# Antibody Fv design against a CopC domain-containing protein

The target is a CopC domain-containing protein from Caulobacterales.

Target sequence: MPIKIKTQRTGRAVLMSVGLLCASFAMAQAHTMERAVSIASNAVLQTAPETFTVSYVHPARFGSVQLRTATGETVPIRYQPPANATTTFTIPLPKLAPDSYRLTWRVIAEDGHVMTGNVTFTIARR

Starting Fv, numbered sequentially along its heavy (H:) and light (L:) chains: VH: EVQLVESGGGLVQPGGSLRLSCATSGYISDEYPLHWMRQAPGKGLEWVAGIDLELDVISYADSVKGRFTISVDKSKNTLYLQMNSLRAEDTAVYYCARKALDPSGPLPFDIYVWGQGTLVTVSS VL: DIQMTQSPSSLSASVGDRVTITCRASQDINNELNWYQQKPGKAPKLLIYYADSLHSGVPSRFSGSGSGTDYTLTISSLQPEDFATYYCQQDYDSPLTFGAGTKVEIK

Modelled complex:
């Protein structure tokens, strides 16, 4: 077996490490939920959103998404998901009329678990 | 409107096999997952297995993995549970369940519709 | 797997009482929680879906509340037909998991 000789002599400023650590710790505490969404459930929006974004703590593969109106009618979504597992999915939305909507999606965790998400939102009339 | 009817339960010796069927009144759609649940006498509800045809995912509870097989025959609108190497602790009422749209609420939501159950007794 | 801790395991109450049953998830389940009623020899019957939405045909004395990890089923004025076992169930992450149940008995 070859013997490895490593030379590691690098002087670096210590202050950058402290600042980065504090920011990381604050962000972790602010996000105690395992999932984050760009549209909160029961939101009343004055302007139709162009996208919906969901983020997870761990990478997942995209499964499916479905958007329905208040009467249960399916609204088509054309989404090309990432080929590889990722933590963030930005789903384009069609131009939505004022109505109430239910958006349902599923993702597949690295261990094969299926996670389901659901939000309801209303686009107000102007 | 969707109805589920289980069948195939009965008395079987330990180590034996049974196949449960769950007939649906509507067409089986890939977008609605199908499940088997069970309830031992005097005990709570337990999930056993699930199949999601749209995502191509099949999953089992650890207690049945390797012994039970879930499957669907869409041409017969039937969900199956093949149960092998049965044990006394598998004694339960077995229910099938499926997500379905509930059109009757103020905003439609997918709910689980349950069958009436079929009893499996594993006893020597 | 998401564990669902339901309490109490049983309770005794009189007709007209307010009954509260709680369910705690081992992680945030984002209101993906159902409540079921079950009577002996019958399949579970859905009462509440998405934590707080009343299923069609269920009396308005039933209500659900909560968010995150903590959820509650309330019966505002218990009726004779409400003596049953109640289960919570999460639908956020596979596998589906249930609380152990709360048996509501006549005092």
């Amino acid at each position: 077996m070859p013997i490895k000789i490593k030379t590691q002599r690098t002087g670096r400023a210590v202050l950058m490490s402290v600042g980065l650590l504090c920011a990381s710790f604050a962000m972790a505490q602010a996000h105690t939920m395992e999932r984050a969404v760009s549209i909160a459930s029961n939101a009343v929006l004055q302007t139709a959103p162009e996208t919906f974004t969901v983020s997870y703590v761990h990478p997942a593969r995209f499964g499916s998404v479905q958007l329905r109106t208040a009467t249960g009618e399916t609204v088509p979504i054309r989404y090309q998901p990432p080929a590889n597992a990722t933590t963030t999915f930005t789903i384009p939305l069609p131009k939505l009329a004022p109505d109430s909507y239910r958006l349902t999606w599923r993702v597949i965790a690295e261990d094969g678990h299926v996670m389901t998400g659901n939000v309801t939102f209303t686009i107000a009339r102007r | 409107e969707v109805q589920l009817v289980e069948s195939g339960g009965g008395l079987v010796q330990p180590g034996g096999s049974l196949r449960l069927s769950c007939a649906t009144s509507g067409y089986i759609s890939d977008e609605y997952p199908l499940h088997w649940m069970r309830q031992a006498p005097g005990k709570g509800l337990e999930w056993v297995a699930g199949i999601d045809l749209e995502l191509d995912v099949i999953s089992y509870a650890d207690s049945v993995k390797g012994r039970f097989t879930i499957s669907v025959d869409k041409s017969k609108n039937t969900l199956y549970l093949q149960m092998n190497s049965l044990r006394a602790e598998d004694t339960a009422v077995y229910y099938c369940a499926r997500k379905a749209l509930d059109p009757s609420g103020p905003l439609p939501f997918d709910i689980y519709v349950w069958g009436q159950g079929t009893l499996v007794t594993v006893s020597s | 797997d998401i564990q669902m801790t339901q309490s109490p395991s049983s309770l005794s109450a009189s007709v007209g009482d307010r009954v509260t049953i709680t369910c705690r998830a081992s992680q945030d389940i984002n209101n993906e929680l159902n409540w079921y009623q079950q009577k002996p020899g019958k399949a579970p019957k859905l009462l509440i879906y998405y934590a707080d939405s009343l299923h069609s045909g269920v009396p308005s004395r039933f209500s659900g509340s909560g968010s995150g990890t903590d959820y509650t089923l309330t019966i505002s004025s218990l009726q004779p037909e409400d003596f049953a076992t109640y289960y919570c169930q999460q639908d956020y992450d596979s596998p589906l998991t249930f609380g152990a149940g709360t048996k509501v008995e006549i005092k």

All structures and binding effects here come from computation, and would take experiments to confirm.

## CDR-H1, CDR-H2 and CDR-L3

The first trial mutates H: valine 57 to aspartate, and predicted affinity decreases sharply. In the starting design, this CDR-H2 valine rests against the target's Val114. The variant has no reliable binding pose, so its contacts are unknown, but placing a carboxylate against a hydrophobic side chain probably costs it water without supplying a partner. The starting design remains the incumbent, the best design so far.

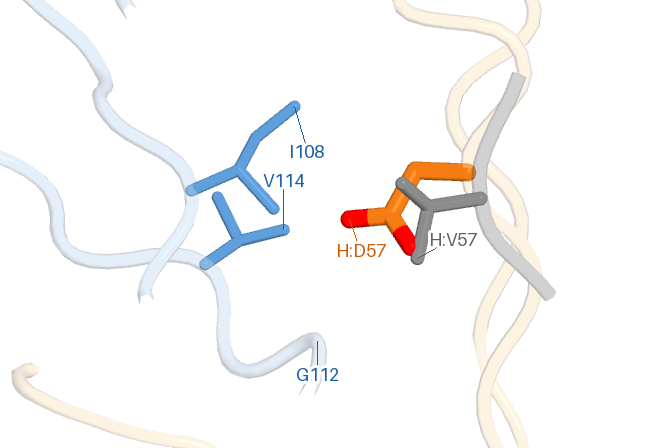
H: valine 57 to aspartate, overlaid on the earlier pose, with the old side chain gray, the new one orange and target Ile108, Gly112 and Val114 blue. Each close-up shows one of several predicted models, with close polar atoms joined by dashes; the description keeps to bonds found in a majority of the models.

Changing H: glutamate 31 to methionine also brings a large decrease in predicted affinity. H:Glu31, in CDR-H1, only grazes target Gln66 and Arg106, and the variant cannot be placed with confidence. Such faint contacts do not explain the loss, although a longer-range attraction to the arginine may contribute.

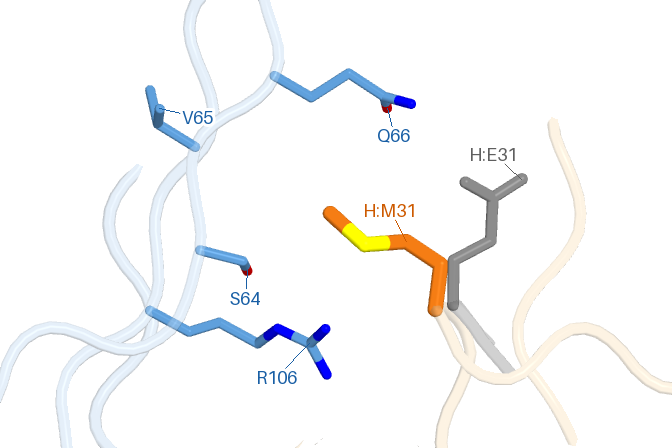
H: glutamate 31 to methionine, overlaid on the earlier pose, with target Ser64, Val65, Gln66 and Arg106.

With L: serine 94 to phenylalanine, predicted affinity again decreases steeply. In CDR-L3, the backbone of L:Ser94 hydrogen-bonds to target His113 and to the backbone of target Val114, which the serine's hydroxyl also engages. No dependable pose emerges for the variant. Phenylalanine lacks the hydroxyl, and its ring may keep the two backbones from approaching each other.

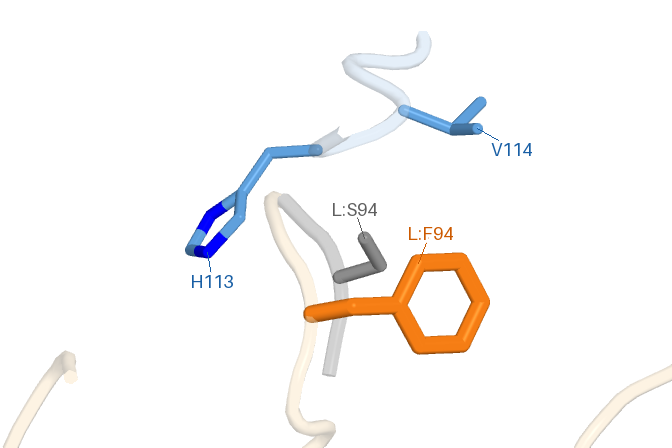
L: serine 94 to phenylalanine, overlaid on the earlier pose, with target His113 and Val114.

Mutating H: glutamate 54 to lysine increases predicted affinity. The CDR-H2 glutamate forms a salt bridge with target Arg106, whereas the lysine lies against target Ser64. H:Asp52 already pairs with that arginine, so a second acid may add little while crowding negative charge into the loop. The design with H:Lys54 becomes the incumbent.

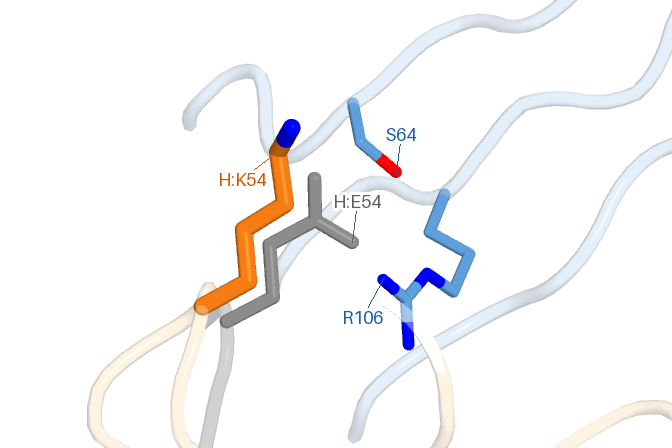
H: glutamate 54 to lysine, with target Ser64 and Arg106.

The next trial changes L: serine 94 to asparagine, and predicted affinity decreases greatly. The serine's hydrogen bonds to target His113 and Val114 are intact in the incumbent, while the variant has no trustworthy pose. Asparagine is polar and much smaller than phenylalanine, yet it too fares badly. This suggests that the site depends on serine's compact size or the exact placement of its hydroxyl.

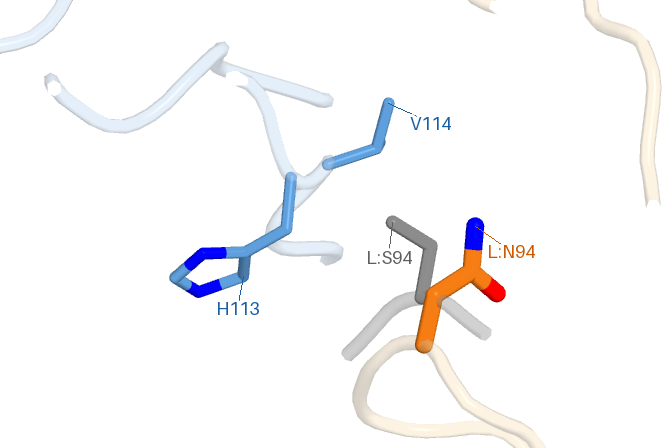
L: serine 94 to asparagine, with target His113 and Val114.

## CDR-H3 and the surface around target Arg68 and Arg102

Mutating H: leucine 107 to glycine causes a large decrease in predicted affinity. The leucine sits against target Ala70, Ser100, Arg102 and Thr120, while glycine keeps no stable contact. The pose shifts, separating H:Leu101 from target Arg68 and H:Pro108 from target Gly72. The side chain probably anchors CDR-H3, and glycine's flexibility may unsettle the loop further.

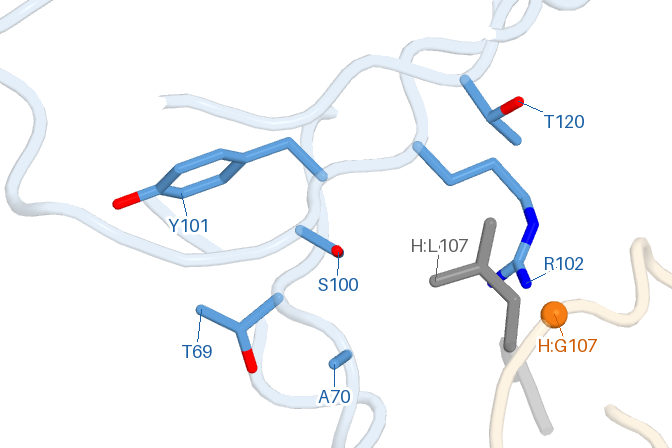
H: leucine 107 to glycine, with target Ala70, Ser100, Arg102 and Thr120.

Predicted affinity also decreases sharply on changing H: leucine 101 to glutamate. The leucine leans on target Arg68. Although an acid could in principle pair with that arginine, the variant yields no convincing pose. H:Asp110 already forms a salt bridge there, so the added charge may repel the aspartate or become buried without a partner.

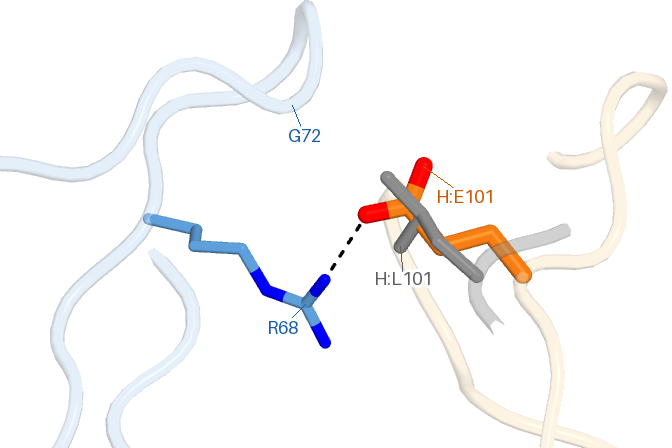
H: leucine 101 to glutamate, with target Arg68 and Gly72.

Changing H: phenylalanine 109 to leucine leaves predicted affinity about the same. The ring touches target Arg102 and Asn118. Leucine keeps only the arginine contact, while the backbone of H:Leu107 gains a hydrogen bond to the same arginine. Either these changes offset each other or the asparagine contact matters little, and the incumbent keeps H:Phe109.

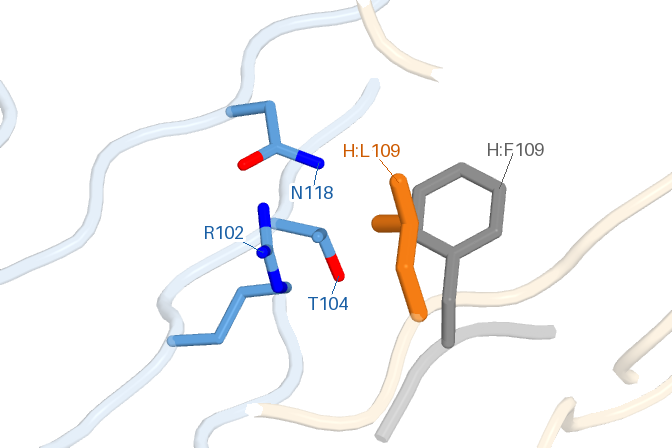
H: phenylalanine 109 to leucine, with target Arg102, Thr104 and Asn118.

## Around target His113 and Val114

Predicted affinity increases with the mutation of L: proline 95 to tyrosine. The CDR-L3 proline hardly reaches target His113, whereas the tyrosine packs against it. Nearby, L:Tyr92 gains contact with target Met115 and L:Ser94 with target Val114, although the serine's backbone hydrogen bond to target His113 is lost, as is the contact of H:Leu101 with target Arg68. An aromatic ring is a good partner for histidine, and removing proline may also let the loop settle closer to the target strand. The new incumbent carries both H:Lys54 and L:Tyr95.

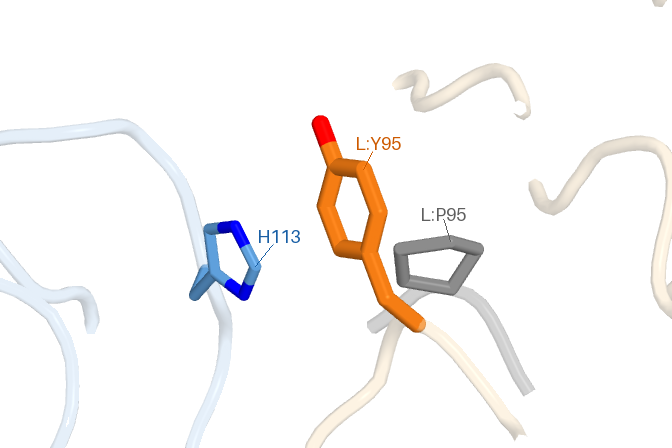
L: proline 95 to tyrosine, with target His113.

Mutating H: leucine 55 to tyrosine decreases predicted affinity. Both side chains, in CDR-H2, contact target Gly63, Arg106, Ile108 and Val114. Tyrosine adds a hydrogen bond to target Ser64, and L:Glu32 gains one to the backbone of target Asn118, so the contacts do not account for the decrease. The larger, more rigid ring may fit this patch less comfortably, and the leucine stays.

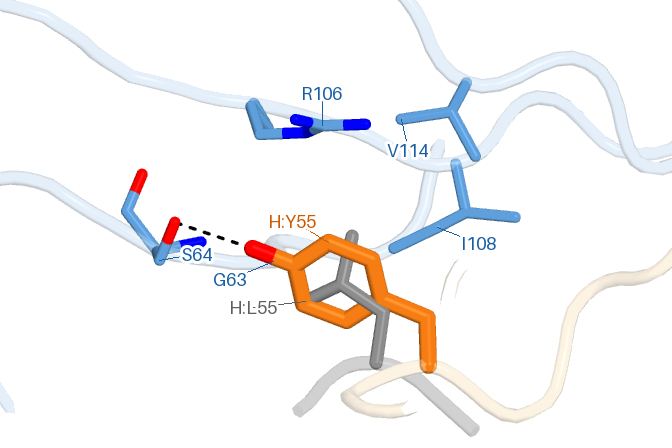
H: leucine 55 to tyrosine, with target Gly63, Ser64, Arg106, Ile108 and Val114.

## The heavy-chain loops and the target's arginines

After the mutation of H: phenylalanine 109 to arginine, predicted affinity is essentially unchanged. The new side chain loses the contact with target Asn118 but still lies along target Arg102, bringing like charges close together. Meanwhile H:Leu101 regains target Arg68, and H:Pro108 meets target Thr71. Arginines can stack despite their charge, which, together with those gains, may explain the tolerance. The mutation is not carried forward.

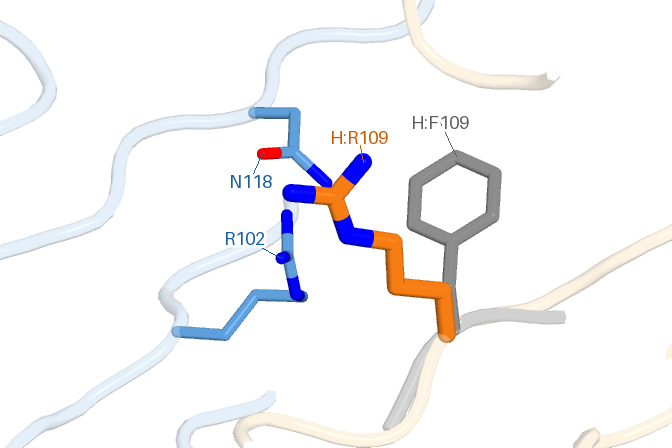
H: phenylalanine 109 to arginine, with target Arg102 and Asn118.

Changing H: leucine 55 to isoleucine makes no clear difference to predicted affinity. Isoleucine keeps the contacts with target Gly63, Ile108 and Val114 and gives up the one with target Arg106, while H:Leu101 again touches target Arg68. Set beside the tyrosine result, this suggests a preference for a medium-sized aliphatic side chain, with some freedom in its branching. The incumbent stands.

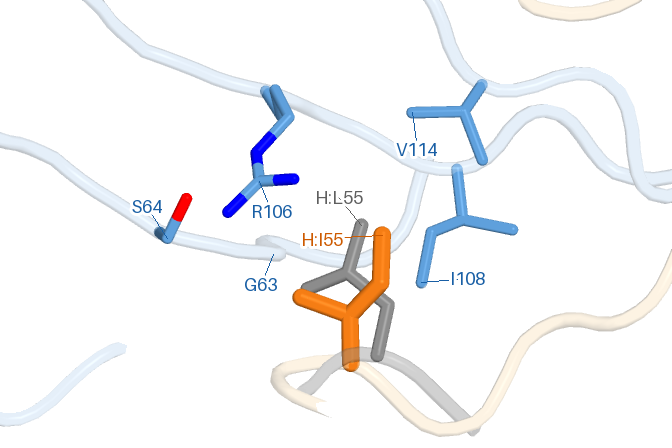
H: leucine 55 to isoleucine, with target Gly63, Arg106, Ile108 and Val114.

Predicted affinity holds roughly steady when the trial is H: tyrosine 32 to phenylalanine. This CDR-H1 tyrosine hydrogen-bonds to target Arg68 in the starting design but only brushes it in the incumbent. Phenylalanine makes no lasting target contact, and H:Leu101 returns to that arginine. The hydroxyl appears dispensable in this setting, but with nothing gained, H:Tyr32 is retained.

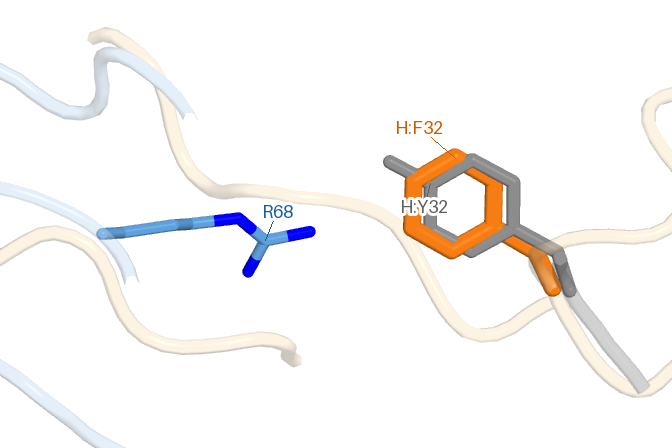
H: tyrosine 32 to phenylalanine, with target Arg68.

Mutating H: leucine 107 to phenylalanine likewise leaves predicted affinity about level. The incumbent's leucine touches target Ala70, Ser100 and Thr120, and the ring extends that footprint to target Thr69, Tyr101 and Arg102. Given the glycine result, the position seems to need hydrophobic bulk, of which leucine already supplies enough. H:Leu107 stays in place.

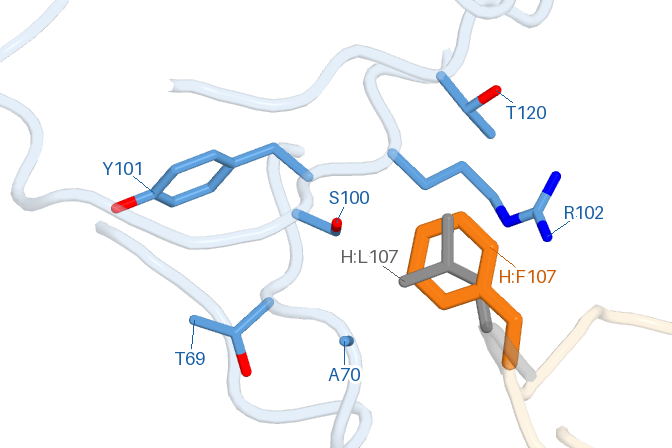
H: leucine 107 to phenylalanine, with target Thr69, Ala70, Ser100, Tyr101, Arg102 and Thr120.

Changing H: phenylalanine 109 to tryptophan increases predicted affinity. The indole keeps the contacts with target Arg102 and Asn118 and also reaches target Thr120. H:Asp110 moves its salt bridge from target Arg68 to Arg102, H:Leu101 regains target Arg68, and L:Glu32 hydrogen-bonds to the backbone of target Asn118. Phenylalanine, leucine and arginine all fall short of the threonine and perform alike, so the gain plausibly comes from the broader ring and the rearrangement around it. This variant becomes the incumbent.

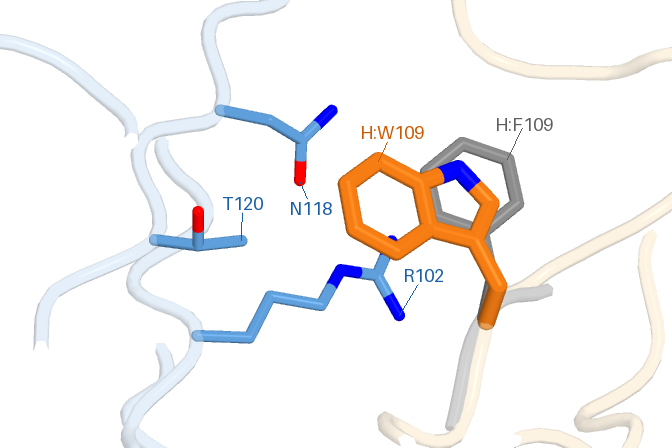
H: phenylalanine 109 to tryptophan, with target Arg102, Asn118 and Thr120.

## The whole interface

The best design overall combines H: glutamate 54 to lysine, L: proline 95 to tyrosine and H: phenylalanine 109 to tryptophan. Its predicted affinity is far higher than that of the starting design, and its interface is modelled with confidence.

Final sequence: VH: EVQLVESGGGLVQPGGSLRLSCATSGYISDEYPLHWMRQAPGKGLEWVAGIDLKLDVISYADSVKGRFTISVDKSKNTLYLQMNSLRAEDTAVYYCARKALDPSGPLPWDIYVWGQGTLVTVSS VL: DIQMTQSPSSLSASVGDRVTITCRASQDINNELNWYQQKPGKAPKLLIYYADSLHSGVPSRFSGSGSGTDYTLTISSLQPEDFATYYCQQDYDSYLTFGAGTKVEIK

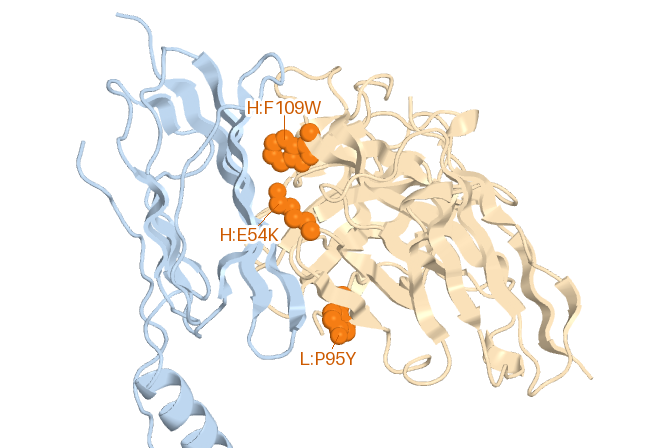
The final complex, with the target pale blue, the binder pale orange and the side chains that differ from the start as orange spheres.

Along the target strand from His113 to Thr116, the predictions favor close backbone pairing with CDR-L3, through L:Tyr92 and a small serine at L:94, with tyrosine at L:95 against the histidine. Over target Arg102, Asn118 and Thr120 they favor tryptophan at H:109, supported by leucine or phenylalanine at H:107 and by leucine at H:101. In CDR-H2 they favor aliphatic side chains at H:55 and H:57 against target Ile108 and Val114, and lysine over glutamate at H:54. H:Asp52 and H:Asp110 supply the modelled salt bridges, though no trial tests them directly.

The predictions argue against acids at H:57 or H:101, larger side chains at L:94, glycine at H:107, tyrosine at H:55 and methionine in place of H:Glu31. Although this face of the target is rich in arginine, the predictions favor well-fitted hydrophobic and aromatic packing over added negative charge at the positions tried.